# Variants of a minibinder against ADP-ribose pyrophosphatase

The target is ADP-ribose pyrophosphatase from Euryarchaeota.

Target sequence: MKRKEIVTSFLFKDGKILLLKRSNKVGTFRGKWAGVSGYIENENSLEAALREIKEETGVDSKYLELLKIGIPFDVNDSINDTTWSINPFLFLFKGDEIIIDWEHDTYEWIYPNEMENYDTVKNLKETLFNLIENADLK

Starting binder sequence: IVIIYNKYGVAILRELEDGKYEIQLYSNKNSEKIVEILDDLKKYSPSDQEKLQKIAFEYIDEKFQ

Structure prediction before any mutation:
């Protein structure tokens, strides 16, 4: 299987996290909800996270405060013959506006306990639980 | 930093530069936000994650249940 490293970031504002709906024009997980995700290239994972946030939501890093760096984990994707290494990030969003790019249809701010109501990419819940503890399971 | 949620809300508990803790609480019900400084938690180090998580969880229930 091919191995690719990606970042996945959640923006947090007013008790909510940001989900983006992937368009039918993207290569993977078409029409599914996700965090802000993208490949890590010739950069470290934090640099990739900030770059993808700017590209996908228009949010400049000066409006972001890093809250938590998650523990990277692997996801096997047999459909794409790829092992994804997911690098999770949580940022406080101190701004007001989201301007989504062409790769996404729309966005929503959701309470974390609402994620089960959304048709998400595989392992998005695992990525979230890497960053935010669910007290209802305790 | 501790970030925890339940069906009533979300808590962010973090250490400030002076060793005090700040807790921010967000209600799922009415967009209510509460911010408190918890001076009595100075005795806990950030490495006491399980204790800090329990404190944050109890604050969500106390304020929003």
């Amino acid at each position: 299987m091919k191995r690719k490293e990606i970042v996945t970031s959640f923006l947090f504002k007013d008790g909510k996290i940001l989900l983006l709906k992937r368009s039918n024009k993207v290569g993977t997980f078409r029409g599914k909800w996700a965090g802000v995700s993208g490949y890590i290239e010739n950069e470290n994972s934090l640099e990739a996270a900030l770059r993808e946030i700017k590209e996908e939501t228009g949010v400049d890093s000066k409006y972001l405060e890093l809250l938590k760096i998650g523990i990277p984990f692997d996801v096997n994707d047999s459909i794409n013959d790829t092992t994804w290494s997911i690098n999770p990030f949580l940022f406080l969003f101190k701004g007001d506006e989201i301007i989504i790019d062409w790769e996404h249809d729309t966005y929503e701010w959701i309470y974390p306990n609402e994620m089960e109501n959304y048709d998400t990419v595989k392992n998005l819940k695992e990525t979230l639980f890497n960053l935010i503890e669910n007290a209802d399971l305790k | 930093i501790v970030i925890i949620y339940n069906k009533y809300g979300v808590a962010i508990l973090r250490e400030l530069e002076d060793g005090k803790y700040e807790i921010q609480l967000y209600s799922n019900k009415n967009s209510e936000k509460i911010v408190e400084i918890l001076d009595d938690l100075k005795k806990y180090s950030p490495s006491d994650q399980e204790k800090l998580q329990k404190i944050a969880f109890e604050y969500i229930d106390e304020k929003f249940q």

All structures and changes in binding described here are computed predictions, and none has been measured.

## I4V

I4V is predicted to be helpful and becomes the running best. In the binder's first strand, I4 rests against target E133 and A135, whereas the smaller valine keeps only E133. Binder F57 gains contact with target N134, but Y5 loses its packing with target E133, and the backbone hydrogen bonds from binder Y5 and K7 to target A135 and D136 disappear. These contacts do not explain the improvement.

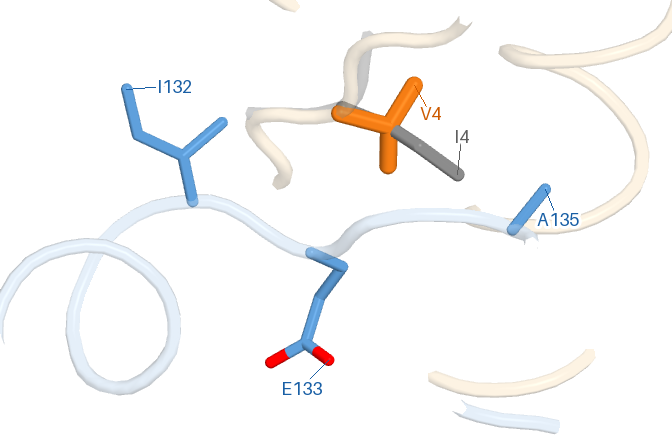
I4V, with the old side chain in gray, the new one in orange, and target I132, E133 and A135 in blue. Dashes in these pictures mark polar contacts in a single prediction; the description keeps to bonds found in a majority of the models.

## S31V

S31V is predicted to be very harmful and is dropped. The binder's loop serine only grazes target Y111, yet with valine the binder cannot be placed reliably. The loop may need a small or polar residue to hold its shape.

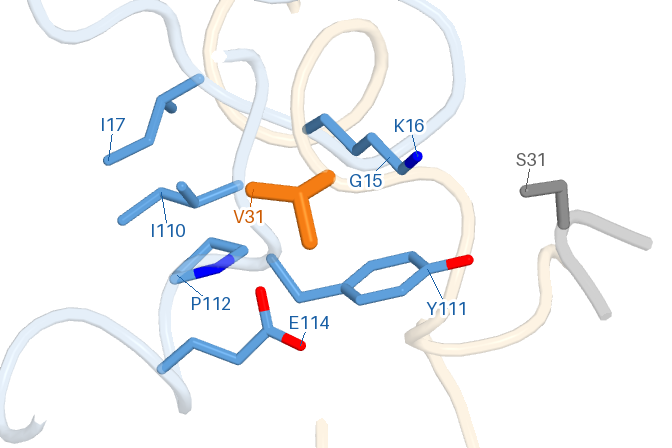
S31V laid onto the earlier design's pose, near target I110, Y111 and P112.

## Y5M

Y5M is predicted to be harmless but no real improvement, so tyrosine stays. On the first strand, methionine keeps tyrosine's packing against target P112, N113, F129, I132 and N134. It gives up target L128 and the hydrogen bonding to N134, while adding a backbone bond to A135. These changes, with some rearrangement elsewhere, appear to cancel out.

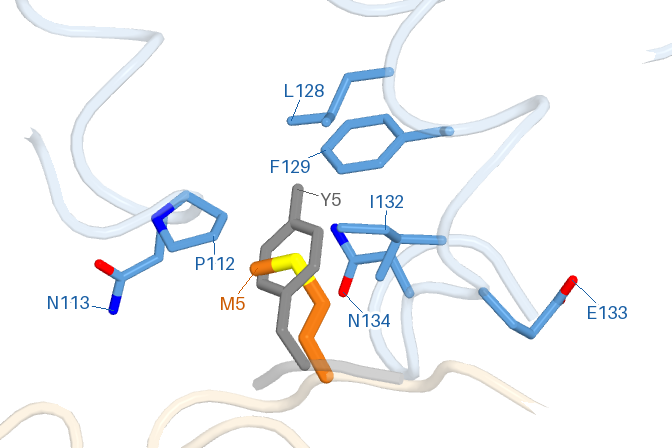
Y5M among target P112, N113, L128, F129, I132 and N134.

## Y26L

The prediction for Y26L is strongly harmful, and the edit is set aside. From the binder's third strand, Y26 lies against target F12, D14 and G15. Leucine yields no dependable model of the complex, suggesting that a shorter, branched side chain cannot replace the broad ring on this patch.

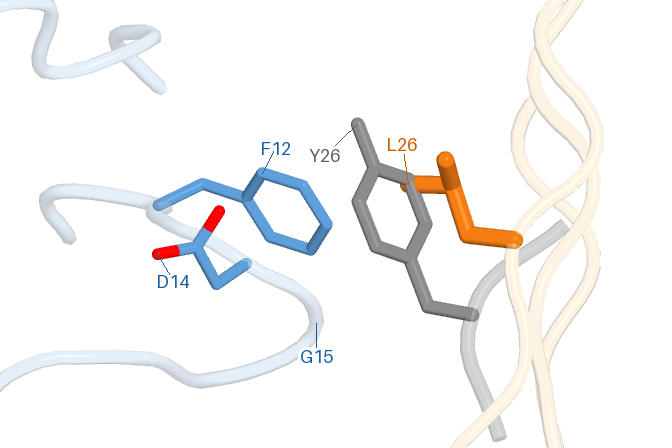
Y26L laid onto the earlier design's pose, with target F12, D14 and G15.

## F57N

F57N is predicted to be helpful and joins I4V in the running best. Phenylalanine on the binder's helix contacts target N134 and A135, while asparagine retains only A135. The backbone hydrogen bonds from binder Y5 to target A135 and from binder K7 to target D136 return, as does Y5's packing with target E133, although binder I3 loses target L67. Removing the bulky ring may let the first strand pair more fully with the target.

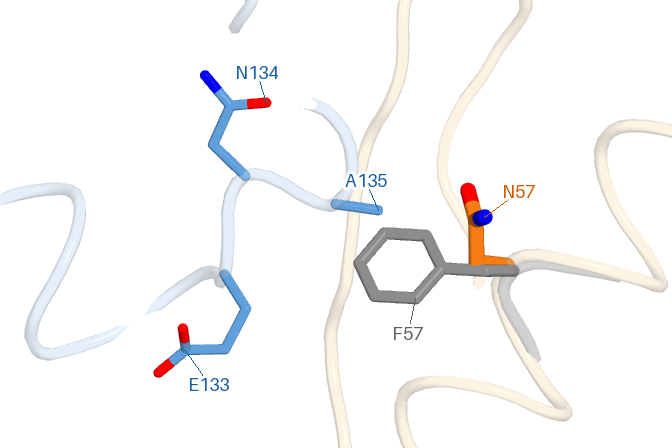
F57N beside target E133, N134 and A135.

## V10I

V10I is predicted to be harmful and is not kept. In the binder's second strand, valine sits against target F12, G15 and P112. Isoleucine holds F12 and G15 but trades P112 for I132. Both side chains are nonpolar, so the cost probably lies in fitting the extra carbon.

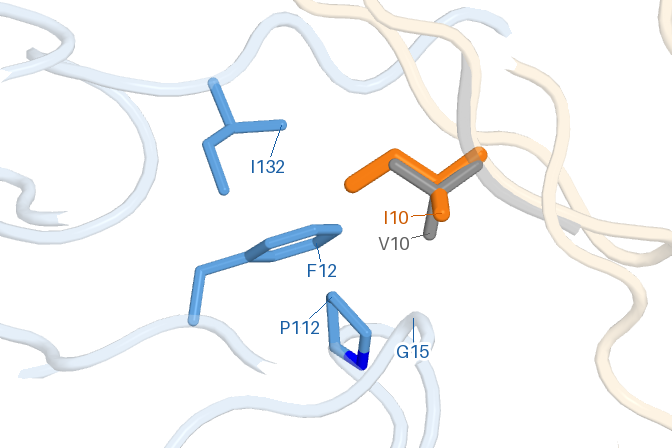
V10I with target F12, G15, P112 and I132.

## V10E

At the same position, V10E is predicted to be very harmful, and valine remains. Its contacts with target F12, G15 and P112 give way to a complex too uncertain to interpret. Glutamate is longer and charged, and burying it against this largely nonpolar patch is likely to be costly.

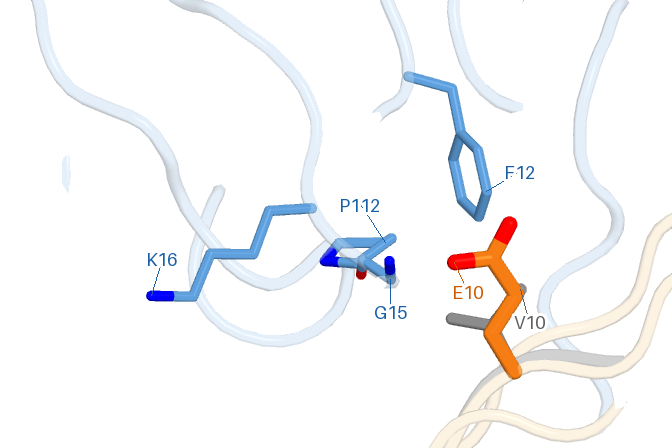
V10E laid onto the earlier design's pose, near target F12, G15, K16 and P112.

## Y5M on I4V+F57N

With N57 now in the binder, Y5M is predicted to be helpful, making I4V+F57N+Y5M the running best. Methionine preserves the packing against target P112, N113, F129, I132 and N134 and the backbone pairing with E133 and A135. Tyrosine's hydrogen bond to target N134 and packing with E133 are lost, along with contacts from binder V4, V10 and N28 to target E133, G15 and Y111, respectively.

The flexible side chain may fit the pocket better, though the contacts alone do not show why. The same edit is neutral alongside binder F57, so its value appears to depend on position 57.

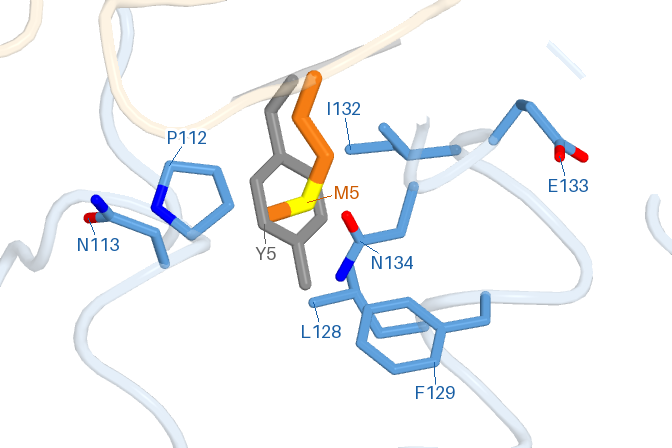
Y5M with target P112, N113, F129, I132, E133 and N134.

## S27P

S27P is predicted to be helpful and is carried forward. Serine and proline alike only brush target Y111 from the binder's third strand, but nearby binder K29 gains a backbone hydrogen bond to Y111. Proline restricts the backbone and may hold the following loop in a shape that suits the target.

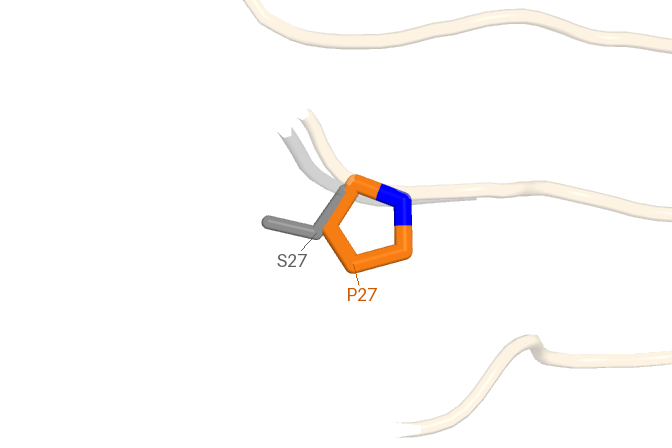
S27P, with no target residue close enough to be drawn.

## V4Y

A strongly harmful effect is predicted for V4Y, so valine is retained. In the running best, V4 only skims target I132, E133 and A135, while tyrosine presses against E133 and A135. Binder N30 gains a hydrogen bond to target Y111, and binder I1 loses target L67. The contacts hardly account for so large a penalty, but the isoleucine, valine and tyrosine results together suggest that less bulk suits this position.

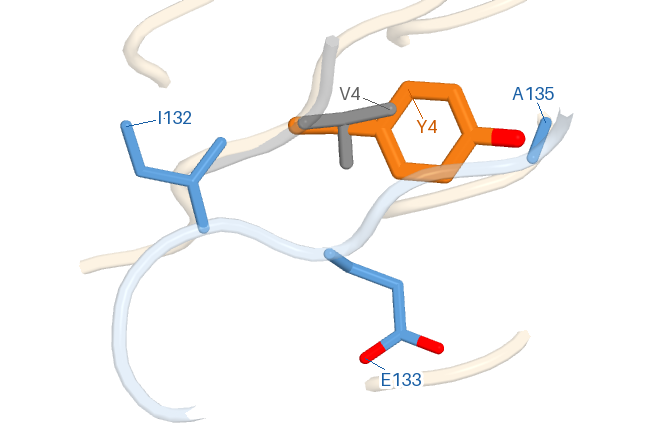
V4Y beside target I132, E133 and A135.

## M5Q

M5Q is predicted to be very harmful and is discarded. Glutamine maintains the backbone pairing with target E133 and A135, but its packing shrinks to P112, leaving N113, F129, I132 and N134. Binder K29 and N30 also lose their backbone bonds to target Y111. Because glutamine is close to methionine in size, its polar amide is the likely problem.

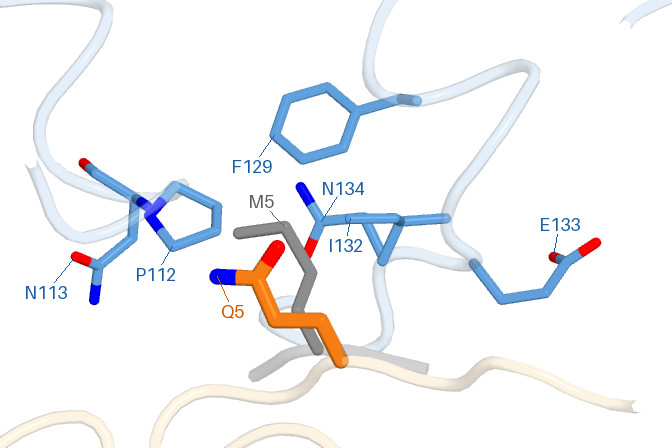
M5Q among target P112, N113, F129, I132 and N134.

## Q53M

Q53M is predicted to be harmless, with no clear gain, and the running best is unchanged. Either side chain reaches from the binder's helix to lie against target E133, and binder I1 loses its contact with target L67. The amide seems dispensable here.

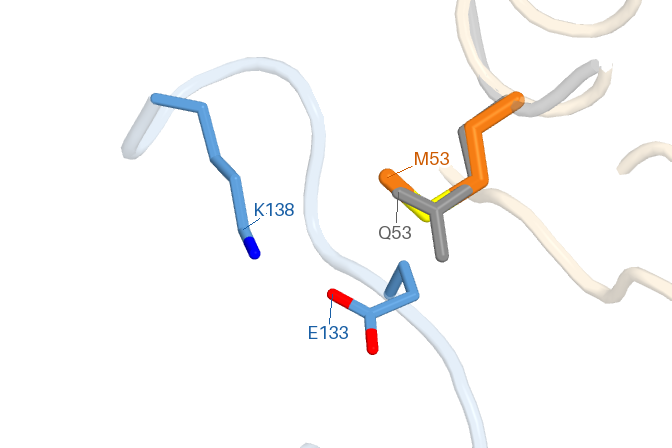
Q53M with target E133 and K138.

## M5S

For M5S the prediction is very harmful, and methionine stays. Serine makes no lasting contact with the target, losing the pocket and the backbone pairing alike. The binder shifts position, its I1 leaves target L67, and its K29 and N30 no longer bond to target Y111. Serine is probably too short and polar to anchor the strand.

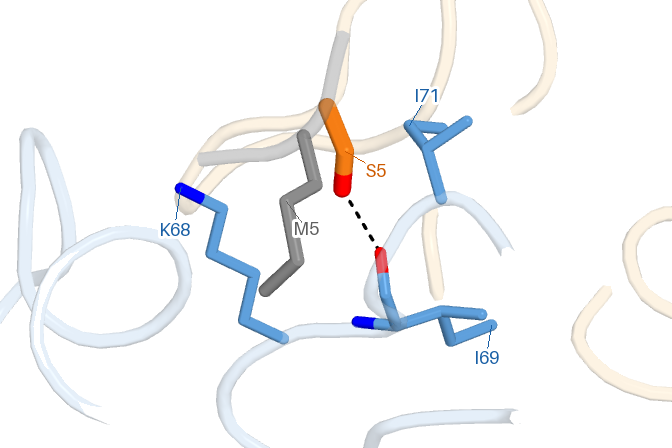
M5S, with the old binder laid onto the new pose, near target K68, I69 and I71.

## M5R

M5R is predicted to be severely harmful and is not adopted. Methionine nestles among target P112, F129 and I132, whereas arginine leaves the binder's placement uncertain. Arginine has ample length, but its charge is probably a poor match for these nonpolar residues.

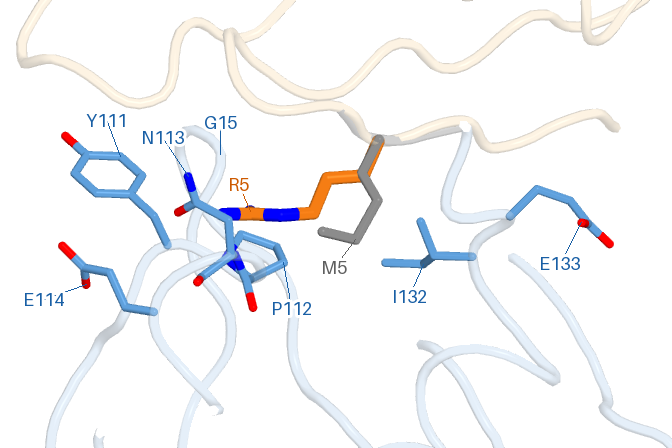
M5R laid onto the earlier design's pose, near target P112, N113, E114 and I132.

## R14K

R14K is predicted to be very harmful, so arginine is kept. Both residues form a salt bridge from the binder's second strand to target E65, and the contacts leave the result unexplained. Arginine's longer reach and flat guanidinium group may offer a geometry that lysine cannot match.

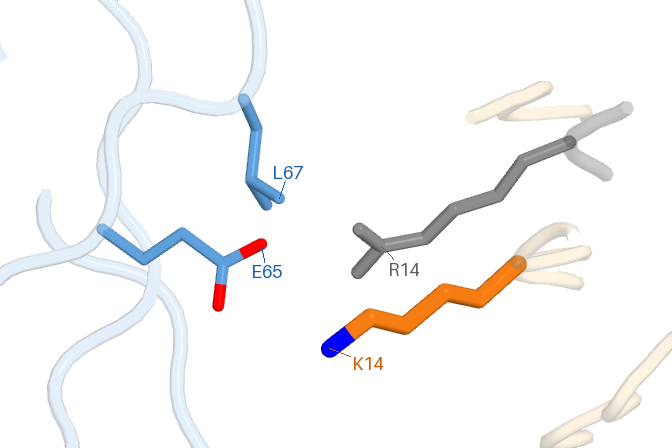
R14K with target E65 and L67.

## K29F

The predicted effect of K29F is strongly harmful, and lysine remains. Binder K29 makes a backbone hydrogen bond to target Y111, but the phenylalanine variant has no reliable bound arrangement. Since such a bond need not depend on the side chain, the ring may act indirectly by distorting the loop.

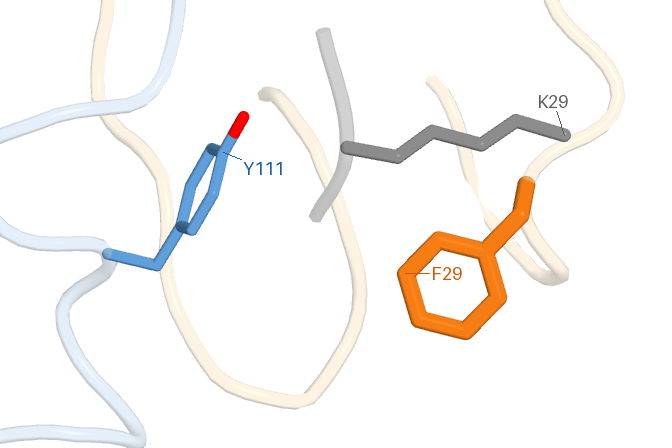
K29F laid onto the earlier design's pose, beside target Y111.

## M5G

M5G is predicted to be very harmful and leaves the running best as it is. Glycine removes the side chain that contacts target P112, N113, F129, I132 and N134, and no trustworthy complex emerges. An empty pocket and a more flexible strand may both contribute.

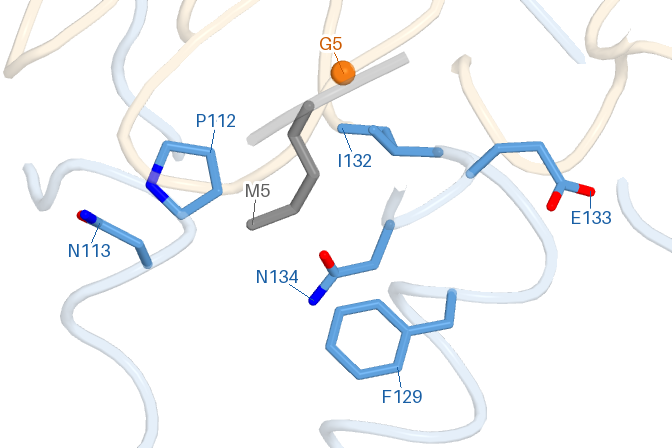
M5G laid onto the earlier design's pose, with target P112, N113, F129, I132 and N134.

## I4V+Y5M+S27P+F57N

The best design overall carries I4V+Y5M+S27P+F57N. It is predicted to bind far better than the starting design, and its interface is modelled with confidence.

Final binder sequence: IVIVMNKYGVAILRELEDGKYEIQLYPNKNSEKIVEILDDLKKYSPSDQEKLQKIANEYIDEKFQ

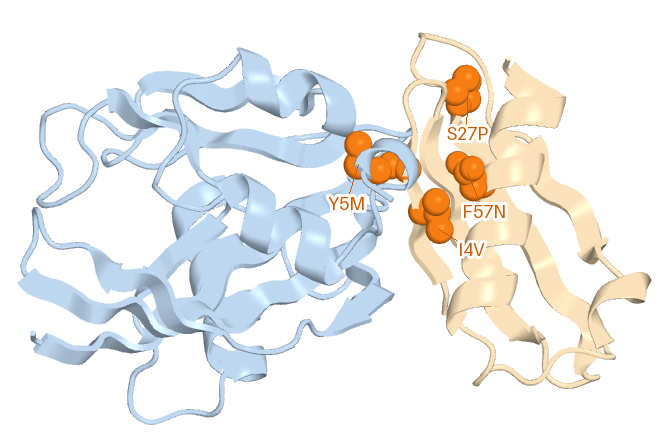
The whole final complex, with the target in pale blue, the binder in pale orange, and side chains that differ from the start as orange spheres.

## What the target wants from a binder

The predictions favor a binder strand whose positions 3 and 5 pair with the backbone of target E133 and A135. Binder position 5 needs a sizeable, mostly nonpolar side chain against target P112, F129 and I132. Methionine does best once N57 is present and tyrosine is workable, while glutamine, serine, arginine and glycine are strongly disfavored.

Binder V10, I12 and Y26 cover target F12. Valine is preferred at position 10 to isoleucine and especially glutamate, and tyrosine at 26 to leucine. Opposite target E65, binder position 14 calls for arginine, as lysine's matching charge is not enough.

Around this core, the predictions favor modest side chains at binder positions 4 (valine) and 57 (asparagine), and proline at 27, just before the loop that meets target Y111. Binder position 53 accepts glutamine or methionine. Tyrosine at 4, phenylalanine at 29 and valine at 31 are best avoided.